The target is the FeS assembly protein IscX: MNHFEPPIKWSDHEDIAMALYEKFGDDFSEAKIYRIRFTELLEWVLSLPNFEGTREQSTEGHLEQIQAKWVYEWRDNQ

The starting design is a nanobody, numbered sequentially along its chain: EVQLVESGGGVVQPGGSLRLSCAASGFPLSSYNTNWYRQAAGIERELIASILRSGRIYYVDSVKGRFTISRDNSENTMYLQMNSLRAEDTGLYYCARKVFIPAARGRGVGVSYDYWGQGTLVTVSS

Folding the sequences together gives this model.
Amino acid sequence: MNHFEPPIKWSDHEDIAMALYEKFGDDFSEAKIYRIRFTELLEWVLSLPNFEGTREQSTEGHLEQIQAKWVYEWRDNQ
Amino acid sequence: EVQLVESGGGVVQPGGSLRLSCAASGFPLSSYNTNWYRQAAGIERELIASILRSGRIYYVDSVKGRFTISRDNSENTMYLQMNSLRAEDTGLYYCARKVFIPAARGRGVGVSYDYWGQGTLVTVSS
Repeated sequence: MNHFEPPIKWSDHEDIAMALYEKFGDDFSEAKIYRIRFTELLEWVLSLPNFEGTREQSTEGHLEQIQAKWVYEWRDNQ
Repeated sequence: EVQLVESGGGVVQPGGSLRLSCAASGFPLSSYNTNWYRQAAGIERELIASILRSGRIYYVDSVKGRFTISRDNSENTMYLQMNSLRAEDTGLYYCARKVFIPAARGRGVGVSYDYWGQGTLVTVSS
């Protein structure tokens, strides 16, 4: 399954956000996405099957960008 | 109405070049993650190159430096330029569009699948 997906890294914020929207869909609306604790968001990113980054490479800046891009992805699919 | 049509395959000597085309209809290529796959006899289809909606480009190690993926949005066509071809590159080459239907609230899980063409055959004769 993962052989058919390109890998993604911490700097690939839009690609990560697309993957999170695909996983969670409409279970996470805009308000709910903004309320996610960064410790939870970190774990969800690390759990993406095509993610190749490490916990040590994470930063608040990456997580902030991912969250914002995920809100935009949710908005674009309404 | 969604279609992907591959072309440009053929027979070539080792060290030669081919340019594959993937003409898309029914959707804009720039709005989706799009991929080239290949399938050698007796082997499952493998991803070889991608151009993502974000514009990011990915290659597997075995083709890096030899293959170049590109997209012409005005012609709605994706290309794979293949240089320095080797016998191991022989196979059926497919372009594909990744499709995702997100889970609706309370209505199950999201679904992911690919739209494929029929493929174009590349034979590198040794």

All structures and outcomes here come from computed predictions of the interface, not from measurements.

What happens when binder Tyr58, in CDR2, changes to Asn? The variant is predicted to bind worse. The tyrosine ring lies against target Pro6 and Pro7, and with asparagine the model finds no reliable placement for the nanobody. Aromatic rings pair well with proline, and a small polar amide probably cannot supply the same surface.

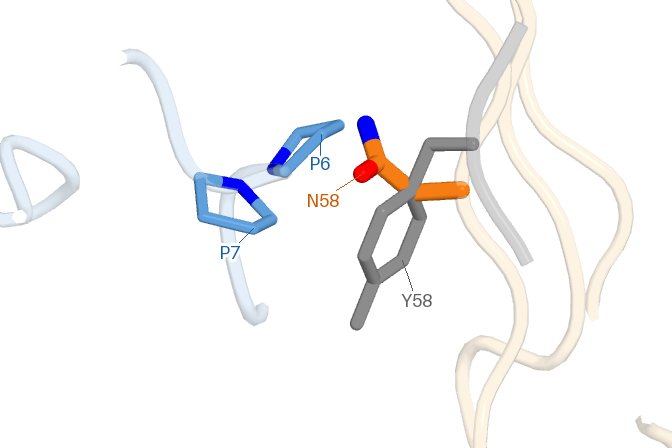
Binder Tyr58 to Asn beside target Pro6 and Pro7, with the old side chain gray, the new one orange and target residues blue. Dashes in these pictures mark polar contacts in a single prediction; only those that persist from model to model count as bonds in the text.

How does the binder fare with Leu52 to Phe and Arg53 to Gly in CDR2, plus Pro102 to Tyr in CDR3? Predicted binding is about the same, so the starting design stays. Phe52 meets target Pro6, Ile8 and Asp15, where leucine made only glancing contact, but Gly53 gives up salt bridges to target Glu14 and Glu73. The nanobody shifts, and its position 102 trades target Tyr21 for Lys23. Gains and losses may cancel.

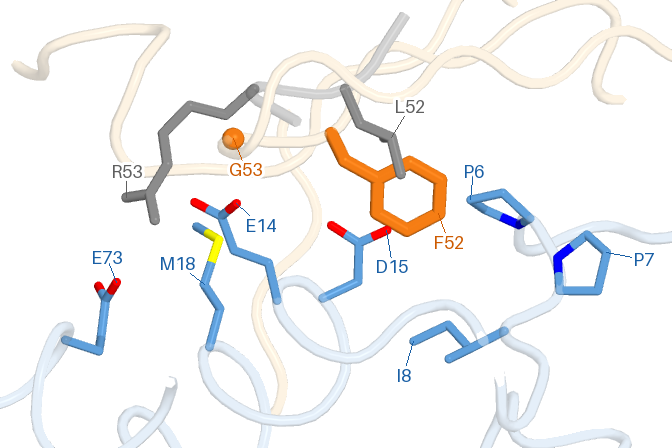
Binder Leu52 to Phe and Arg53 to Gly, with target Pro6, Ile8, Glu14, Asp15 and Glu73.

What about Ala103 to Pro in the binder's CDR3? Expected affinity hardly moves, and the substitution is not kept. A backbone hydrogen bond with target Asp26 gives way to contact with target Gly25, which suggests that this bond is replaceable.

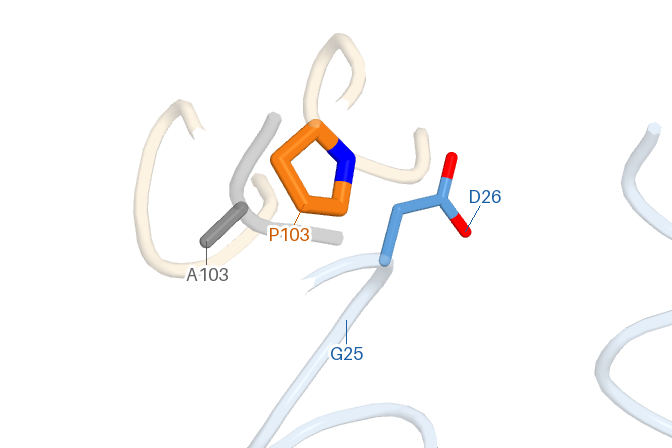
Binder Ala103 to Pro near target Gly25 and Asp26.

Suppose the binder takes Leu52 to Met in CDR2, with Ala104 to Gly and Ser112 to Val in CDR3: what follows? The modelled interaction gets much stronger, making this the best design so far. Met52 settles against target Pro6, which leucine only grazed. Val112 reaches target His3, where serine had no steady partner, and Gly104 brushes target Asp27. Binder Asp114 also meets that histidine, while binder Ser54 loses its hydrogen bond to target Asp15. A closer fit along the target's N-terminal loop may explain the gain, though no single substitution can take the credit.

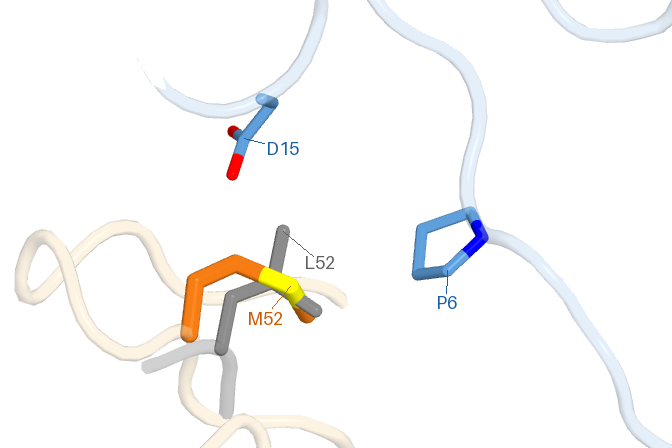
Binder Leu52 to Met with target Pro6 and Asp15.

With those substitutions carried forward, what does binder Tyr58 to Leu do? By the model, this variant is far less likely to bind. The tyrosine now spans target Phe4, Pro6 and Pro7, whereas leucine yields no dependable complex. Hydrophobicity alone seems a poor replacement for the broad, flat ring.

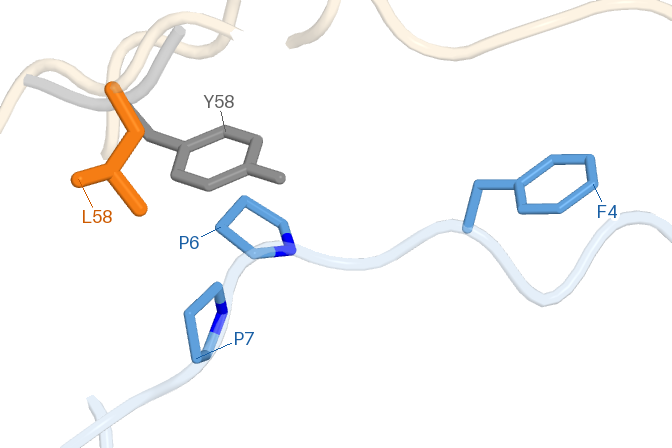
Binder Tyr58 to Leu beside target Phe4, Pro6 and Pro7.

How does Lys98 to Arg in the binder's CDR3 compare? It is expected to enhance affinity, and it joins the best design so far. Both side chains form salt bridges with target Glu5 and Glu22, and arginine actually drops a contact with target His3. The contacts alone do not explain the gain, though arginine's wide guanidinium group may engage the carboxylates with better geometry.

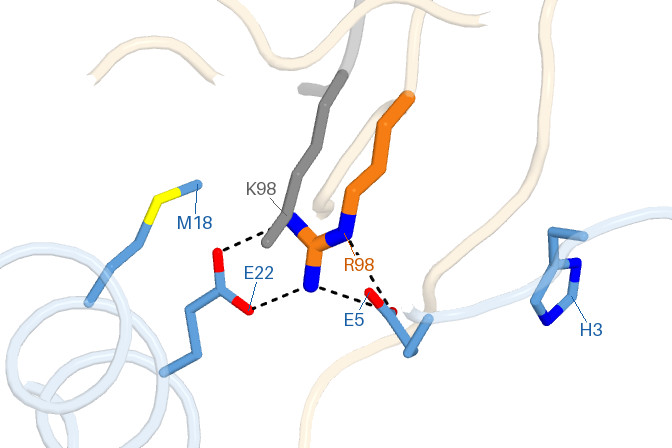
Binder Lys98 to Arg among target His3, Glu5, Met18 and Glu22.

And if binder Arg98 changes to Leu? The modelled interface deteriorates sharply. The salt bridges to target Glu5 and Glu22 vanish, and leucine only skims target Phe4 and Glu5. The nanobody shifts, gaining framework contacts through Tyr37 and Leu47 while its Val112 leaves target His3. These target glutamates appear to call for a positive partner.

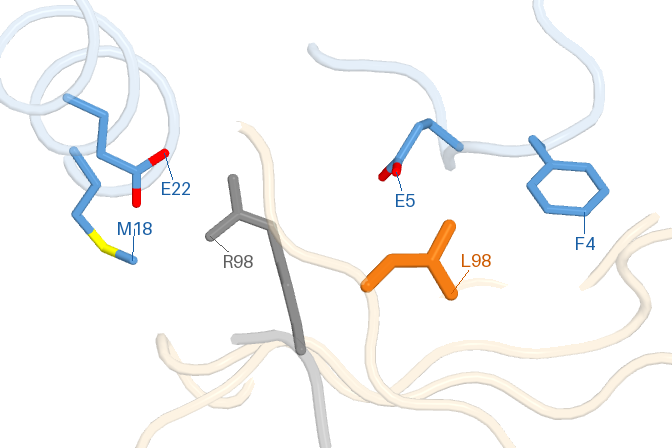
Binder Arg98 to Leu with target Phe4, Glu5 and Glu22.

What comes of combining Ser54 to Arg and Arg56 to Ile in the binder's CDR2 with Asp114 to Ser in CDR3? The variant is predicted to bind far worse and cannot be placed with confidence. In the best design so far, Arg56 forms salt bridges with target Asp12 and Asp15 and a hydrogen bond to the backbone of target Pro7. Ser54 contacts target Glu14 and Asp15, and Asp114 touches target His3. Isoleucine cannot reproduce the arginine's polar bonds, a plausible cause that this combination does not isolate.

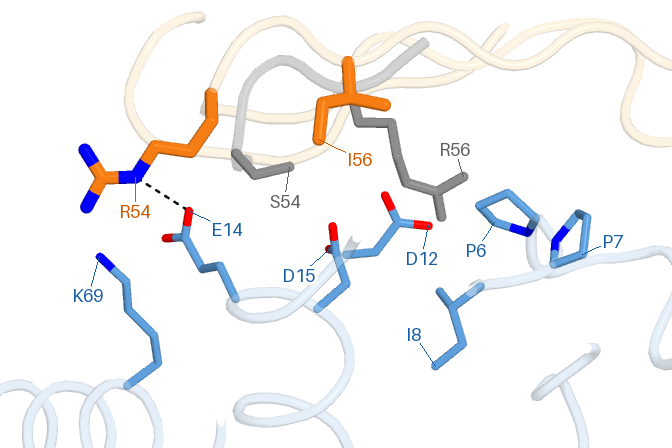
Binder Arg56 to Ile and Ser54 to Arg, with target Pro7, Asp12, Glu14 and Asp15.

What does binder Arg56 to Tyr do on its own? It is expected to reduce affinity greatly. Tyrosine still rests against target Asp12, but the salt bridges and the bond to target Pro7 are gone, and binder Tyr58 loses target Phe4. Filling the space is apparently not enough without arginine's charge and hydrogen bond donors.

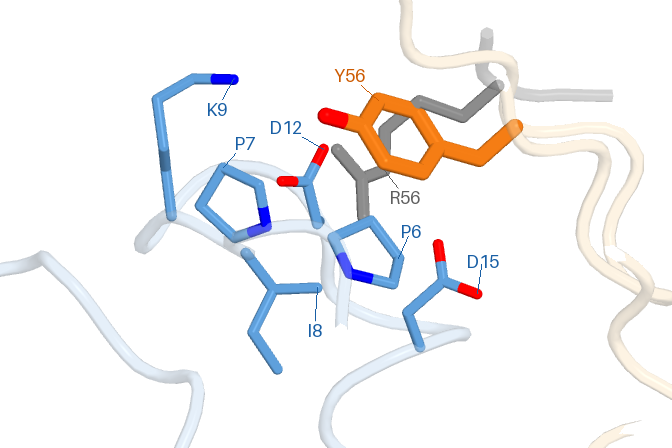
Binder Arg56 to Tyr near target Pro7, Asp12 and Asp15.

Where do Asn35 to Tyr in CDR1, with Arg98 to Tyr and Asp114 to Leu in CDR3, leave the binder? The modelled interaction gets weaker. Position 35, previously without a steady partner, gains a hydrogen bond to target Glu5, and Tyr98 makes one to target Glu22. Leu114 only grazes target Asn2, and binder positions 112 and 114 both release target His3. Neutral hydrogen bonds may not repay the loss of Arg98's salt bridges, although the effects are entangled.

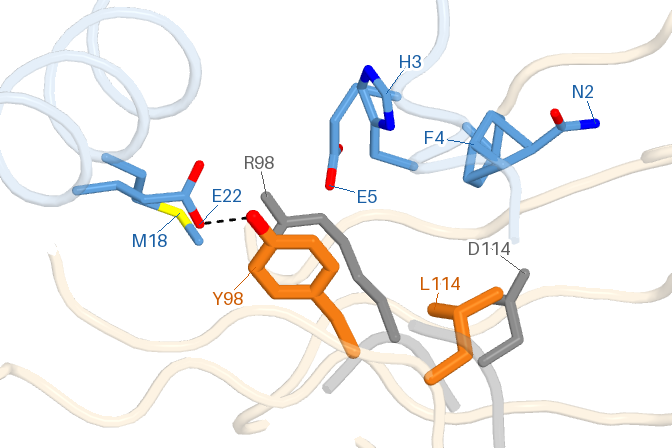
Binder Arg98 to Tyr and Asp114 to Leu, with target Asn2, His3, Glu5 and Glu22.

What is the effect of Val112 to Ile in the binder's CDR3? The model rates binding as about equally likely, so valine stays. Either branched side chain leans on target His3, and the extra carbon seems to add little.

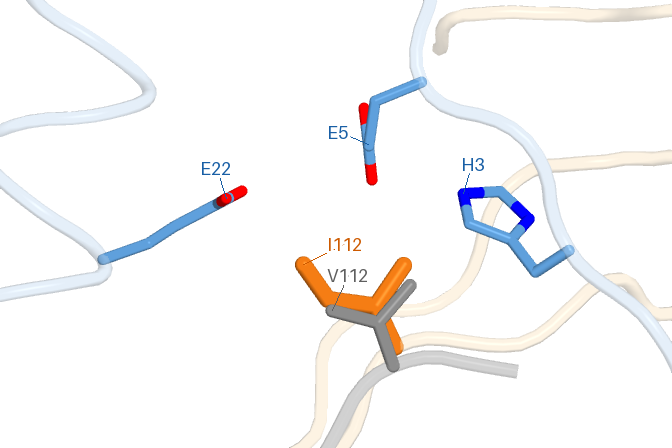
Binder Val112 to Ile with target His3, Glu5 and Glu22.

How about Arg56 to Gly and Tyr58 to Arg in the binder's CDR2, together with Phe100 to Ser in CDR3? Predicted binding is much worse, with no trustworthy arrangement of the two chains. The variant removes the arginine that pairs with target Asp12 and Asp15, the ring over the target's prolines, and the ring against target Glu22. Any of these losses could contribute.

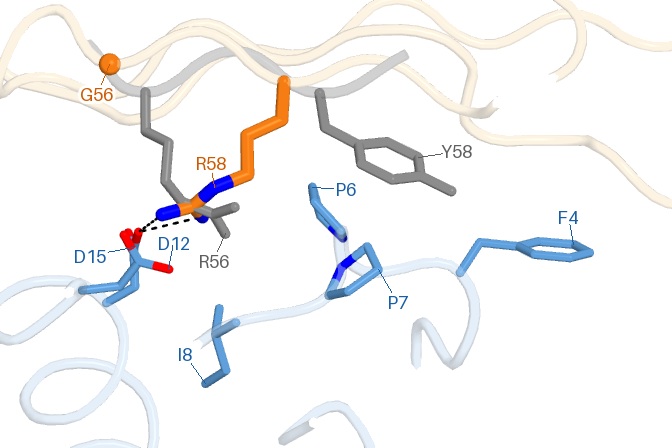
Binder Tyr58 to Arg and Arg56 to Gly, with target Phe4, Pro6, Pro7, Asp12 and Asp15.

What if binder Tyr58 to Met comes with Val109 to Ser and Val112 to Lys in CDR3? Binding becomes far less likely by the model, which settles on no clear complex. Methionine lacks the ring that covers target Phe4, Pro6 and Pro7, and lysine puts a charge where valine meets target His3. Val109 has only a faint contact with target Glu22 to lose. The result fits the earlier substitutions at position 58, without singling that position out.

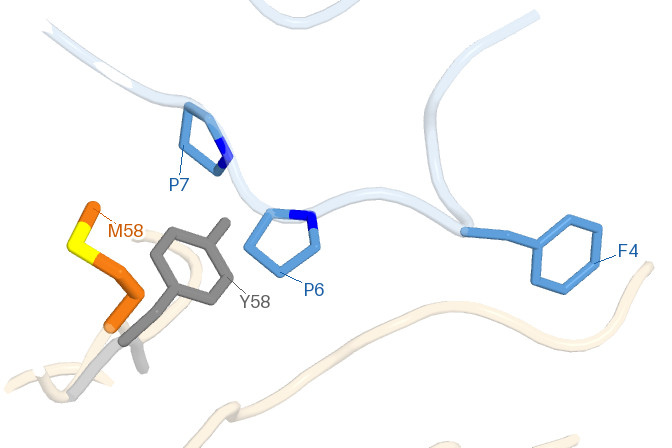
Binder Tyr58 to Met beside target Phe4, Pro6 and Pro7.

How does the binder respond to Asn33 to Val in CDR1? The modelled interface deteriorates. Asparagine only brushes target Met18 and valine has no lasting contact, so the local change explains little. The nanobody moves, however: its Arg53 and Ser54 lose target Glu14, while its Leu47 and Ser50 gain target Pro6. Asn33 may help indirectly, by keeping CDR2 in position.

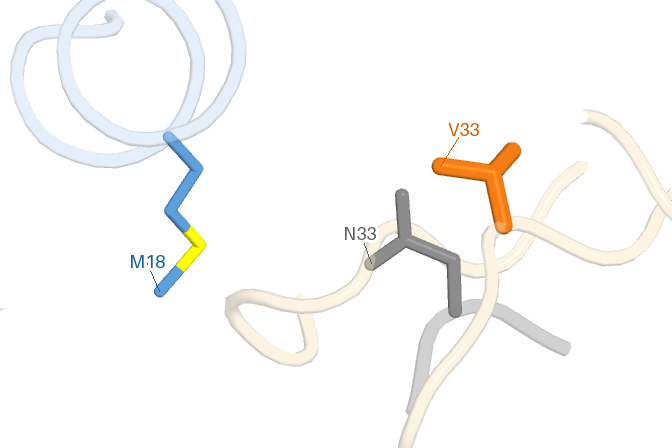
Binder Asn33 to Val near target Met18.

What would binder Asn33 to Tyr, Arg56 to Tyr and, in CDR3, Tyr113 to Ser do together? They are expected to reduce affinity severely, and the nanobody's placement becomes uncertain. Asn33 and Tyr113 have little or no direct contact to lose, whereas Arg56 holds target Asp12 and Asp15. Arg56 to Tyr is very costly alone, so it could be sufficient here.

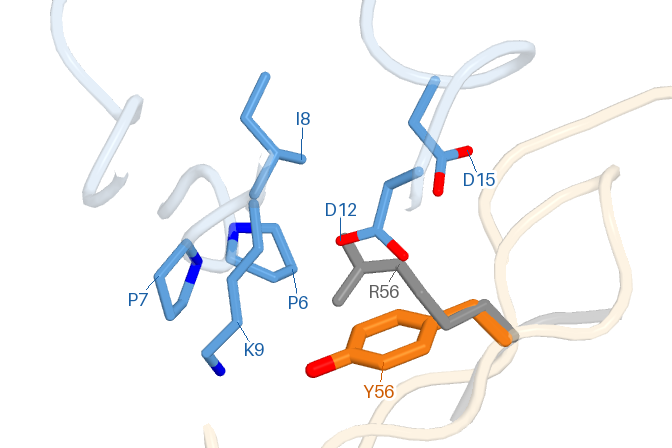
Binder Arg56 to Tyr, with the variant overlaid on the earlier design's pose, near target Pro7, Asp12 and Asp15.

Which way does Arg53 to Ile in the binder's CDR2 go? This variant is predicted to bind worse. Arginine forms salt bridges with target Glu14 and Glu73 and lies along target Met18, while isoleucine keeps just a trace of the methionine contact. The charge probably helps, and the earlier variant with Gly53 may hold level because its other substitutions compensate.

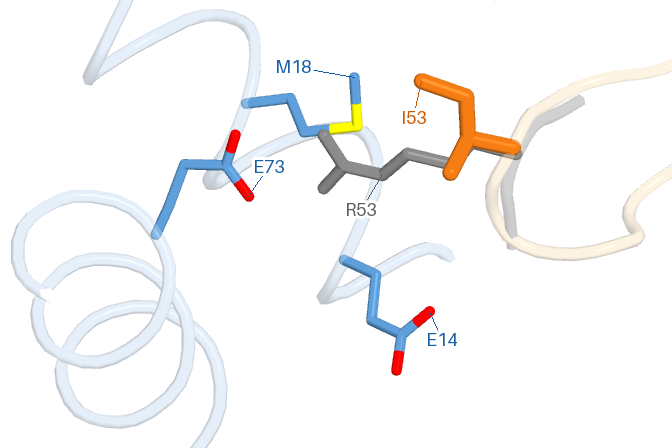
Binder Arg53 to Ile with target Glu14, Met18 and Glu73.

What does Asp114 to Leu in the binder's CDR3 do by itself? The modelled interface improves, and this becomes the best design so far. Aspartate touches target His3, whereas leucine sits against target Phe4. Binder Tyr37 also gains that ring, and binder Leu47 gains target Glu5 and Pro6, although binder Tyr58 and Val112 lose target Phe4 and His3, respectively. A nonpolar neighbor plausibly suits the phenylalanine. The earlier setback in a variant containing Leu114 therefore probably reflects the accompanying Tyr35, Tyr98 or both.

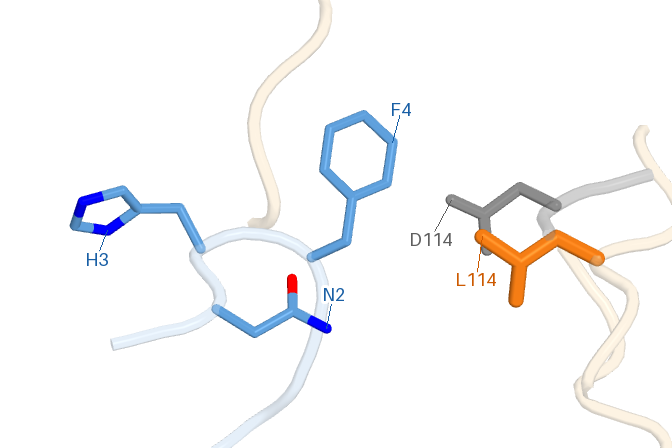
Binder Asp114 to Leu beside target Asn2, His3 and Phe4.

With Leu114 in place, what results from binder Ser54 to His, Tyr58 to Ile and, in CDR3, Arg105 to Lys? The modelled interaction gets far weaker. Ile58 still touches target Pro6 and Pro7, but His54 loses serine's light contact with target Glu14 and Asp15, and Lys105 lets go of target Asp26. Binder Arg53 also parts from target Glu14 and Met18. The damage may be spread over both loops.

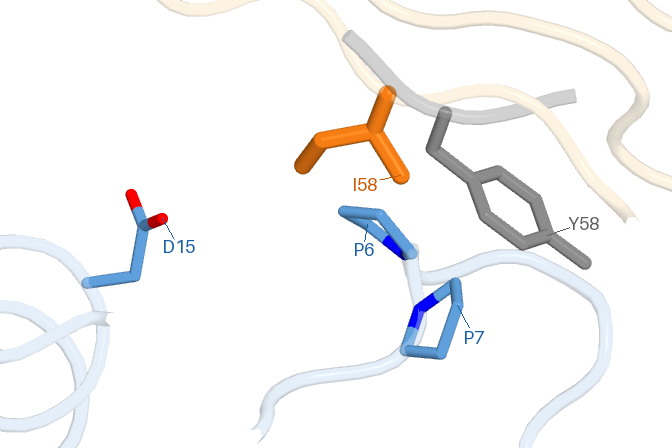
Binder Tyr58 to Ile with target Pro6, Pro7 and Asp15.

How do binder Ser54 to Asp, Arg56 to Ser and Phe100 to Tyr work out together? The variant is much less likely to bind, by the model, and no convincing complex emerges. Ser56 cannot keep arginine's salt bridges, and Asp54 would bring negative charge near target Glu14 and Asp15. Tyr100 retains a ring where phenylalanine meets target Tyr21 and Glu22. A charge mismatch is a reasonable guess, though the substitutions are not separated.

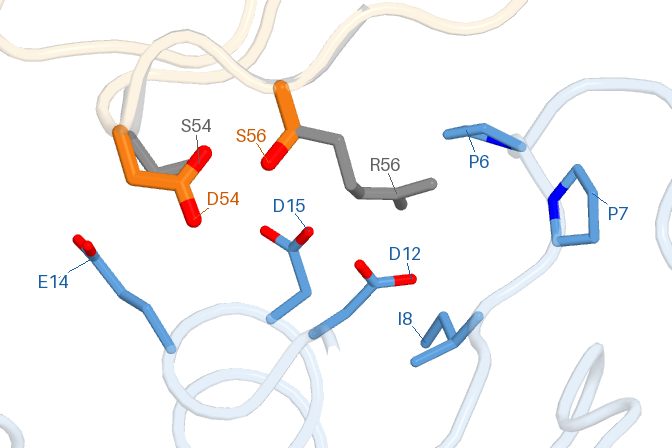
Binder Arg56 to Ser and Ser54 to Asp, with the variant overlaid on the earlier design's pose, near target Asp12, Glu14 and Asp15.

The best design overall carries Leu52 to Met, Lys98 to Arg, Ala104 to Gly, Ser112 to Val and Asp114 to Leu. It is predicted to bind far better than the starting design, and its interface is modelled with confidence.

Its sequence is: EVQLVESGGGVVQPGGSLRLSCAASGFPLSSYNTNWYRQAAGIERELIASIMRSGRIYYVDSVKGRFTISRDNSENTMYLQMNSLRAEDTGLYYCARRVFIPAGRGRGVGVVYLYWGQGTLVTVSS

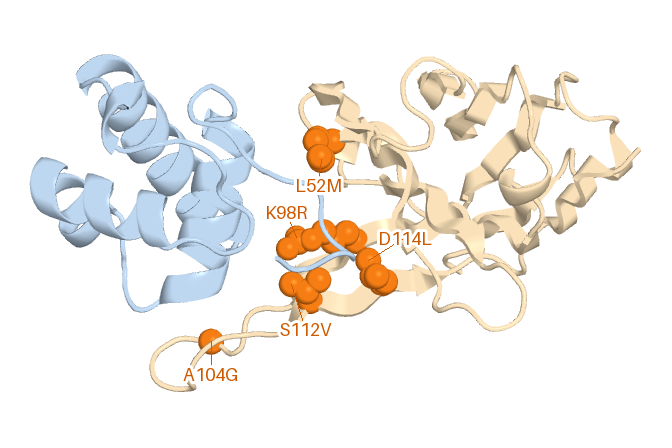
The whole final complex, with the target pale blue, the binder pale orange and side chains that differ from the start as orange spheres.

So what does IscX want from a binder? The predictions favor positive charge facing its acidic residues. Binder Arg56 pairs with target Asp12 and Asp15, binder Arg98 with target Glu5 and Glu22, and binder Arg53 with target Glu14 and Glu73. Positions 56 and 98 look the most sensitive of these, and at 98 arginine outranks lysine.

They also favor aromatic and nonpolar side chains along the target's N-terminal loop. Binder Tyr58 covers target Pro6 and Pro7, and every variant that replaces it is predicted to bind worse. Binder Leu47, Ser50 and Met52 also meet target Pro6, while binder Tyr37, Leu114 and Trp116 gather around target Phe4, with leucine preferred to aspartate at 114. There is some latitude in the binder's CDR3, where position 103 accepts proline and 112 accepts isoleucine.

The predictions argue against neutralizing the binder's arginines at 53, 56 and 98, removing its ring at 58, and possibly adding negative charge at 54. They also favor keeping binder Asn33, a residue that seems to matter even though it scarcely reaches the target.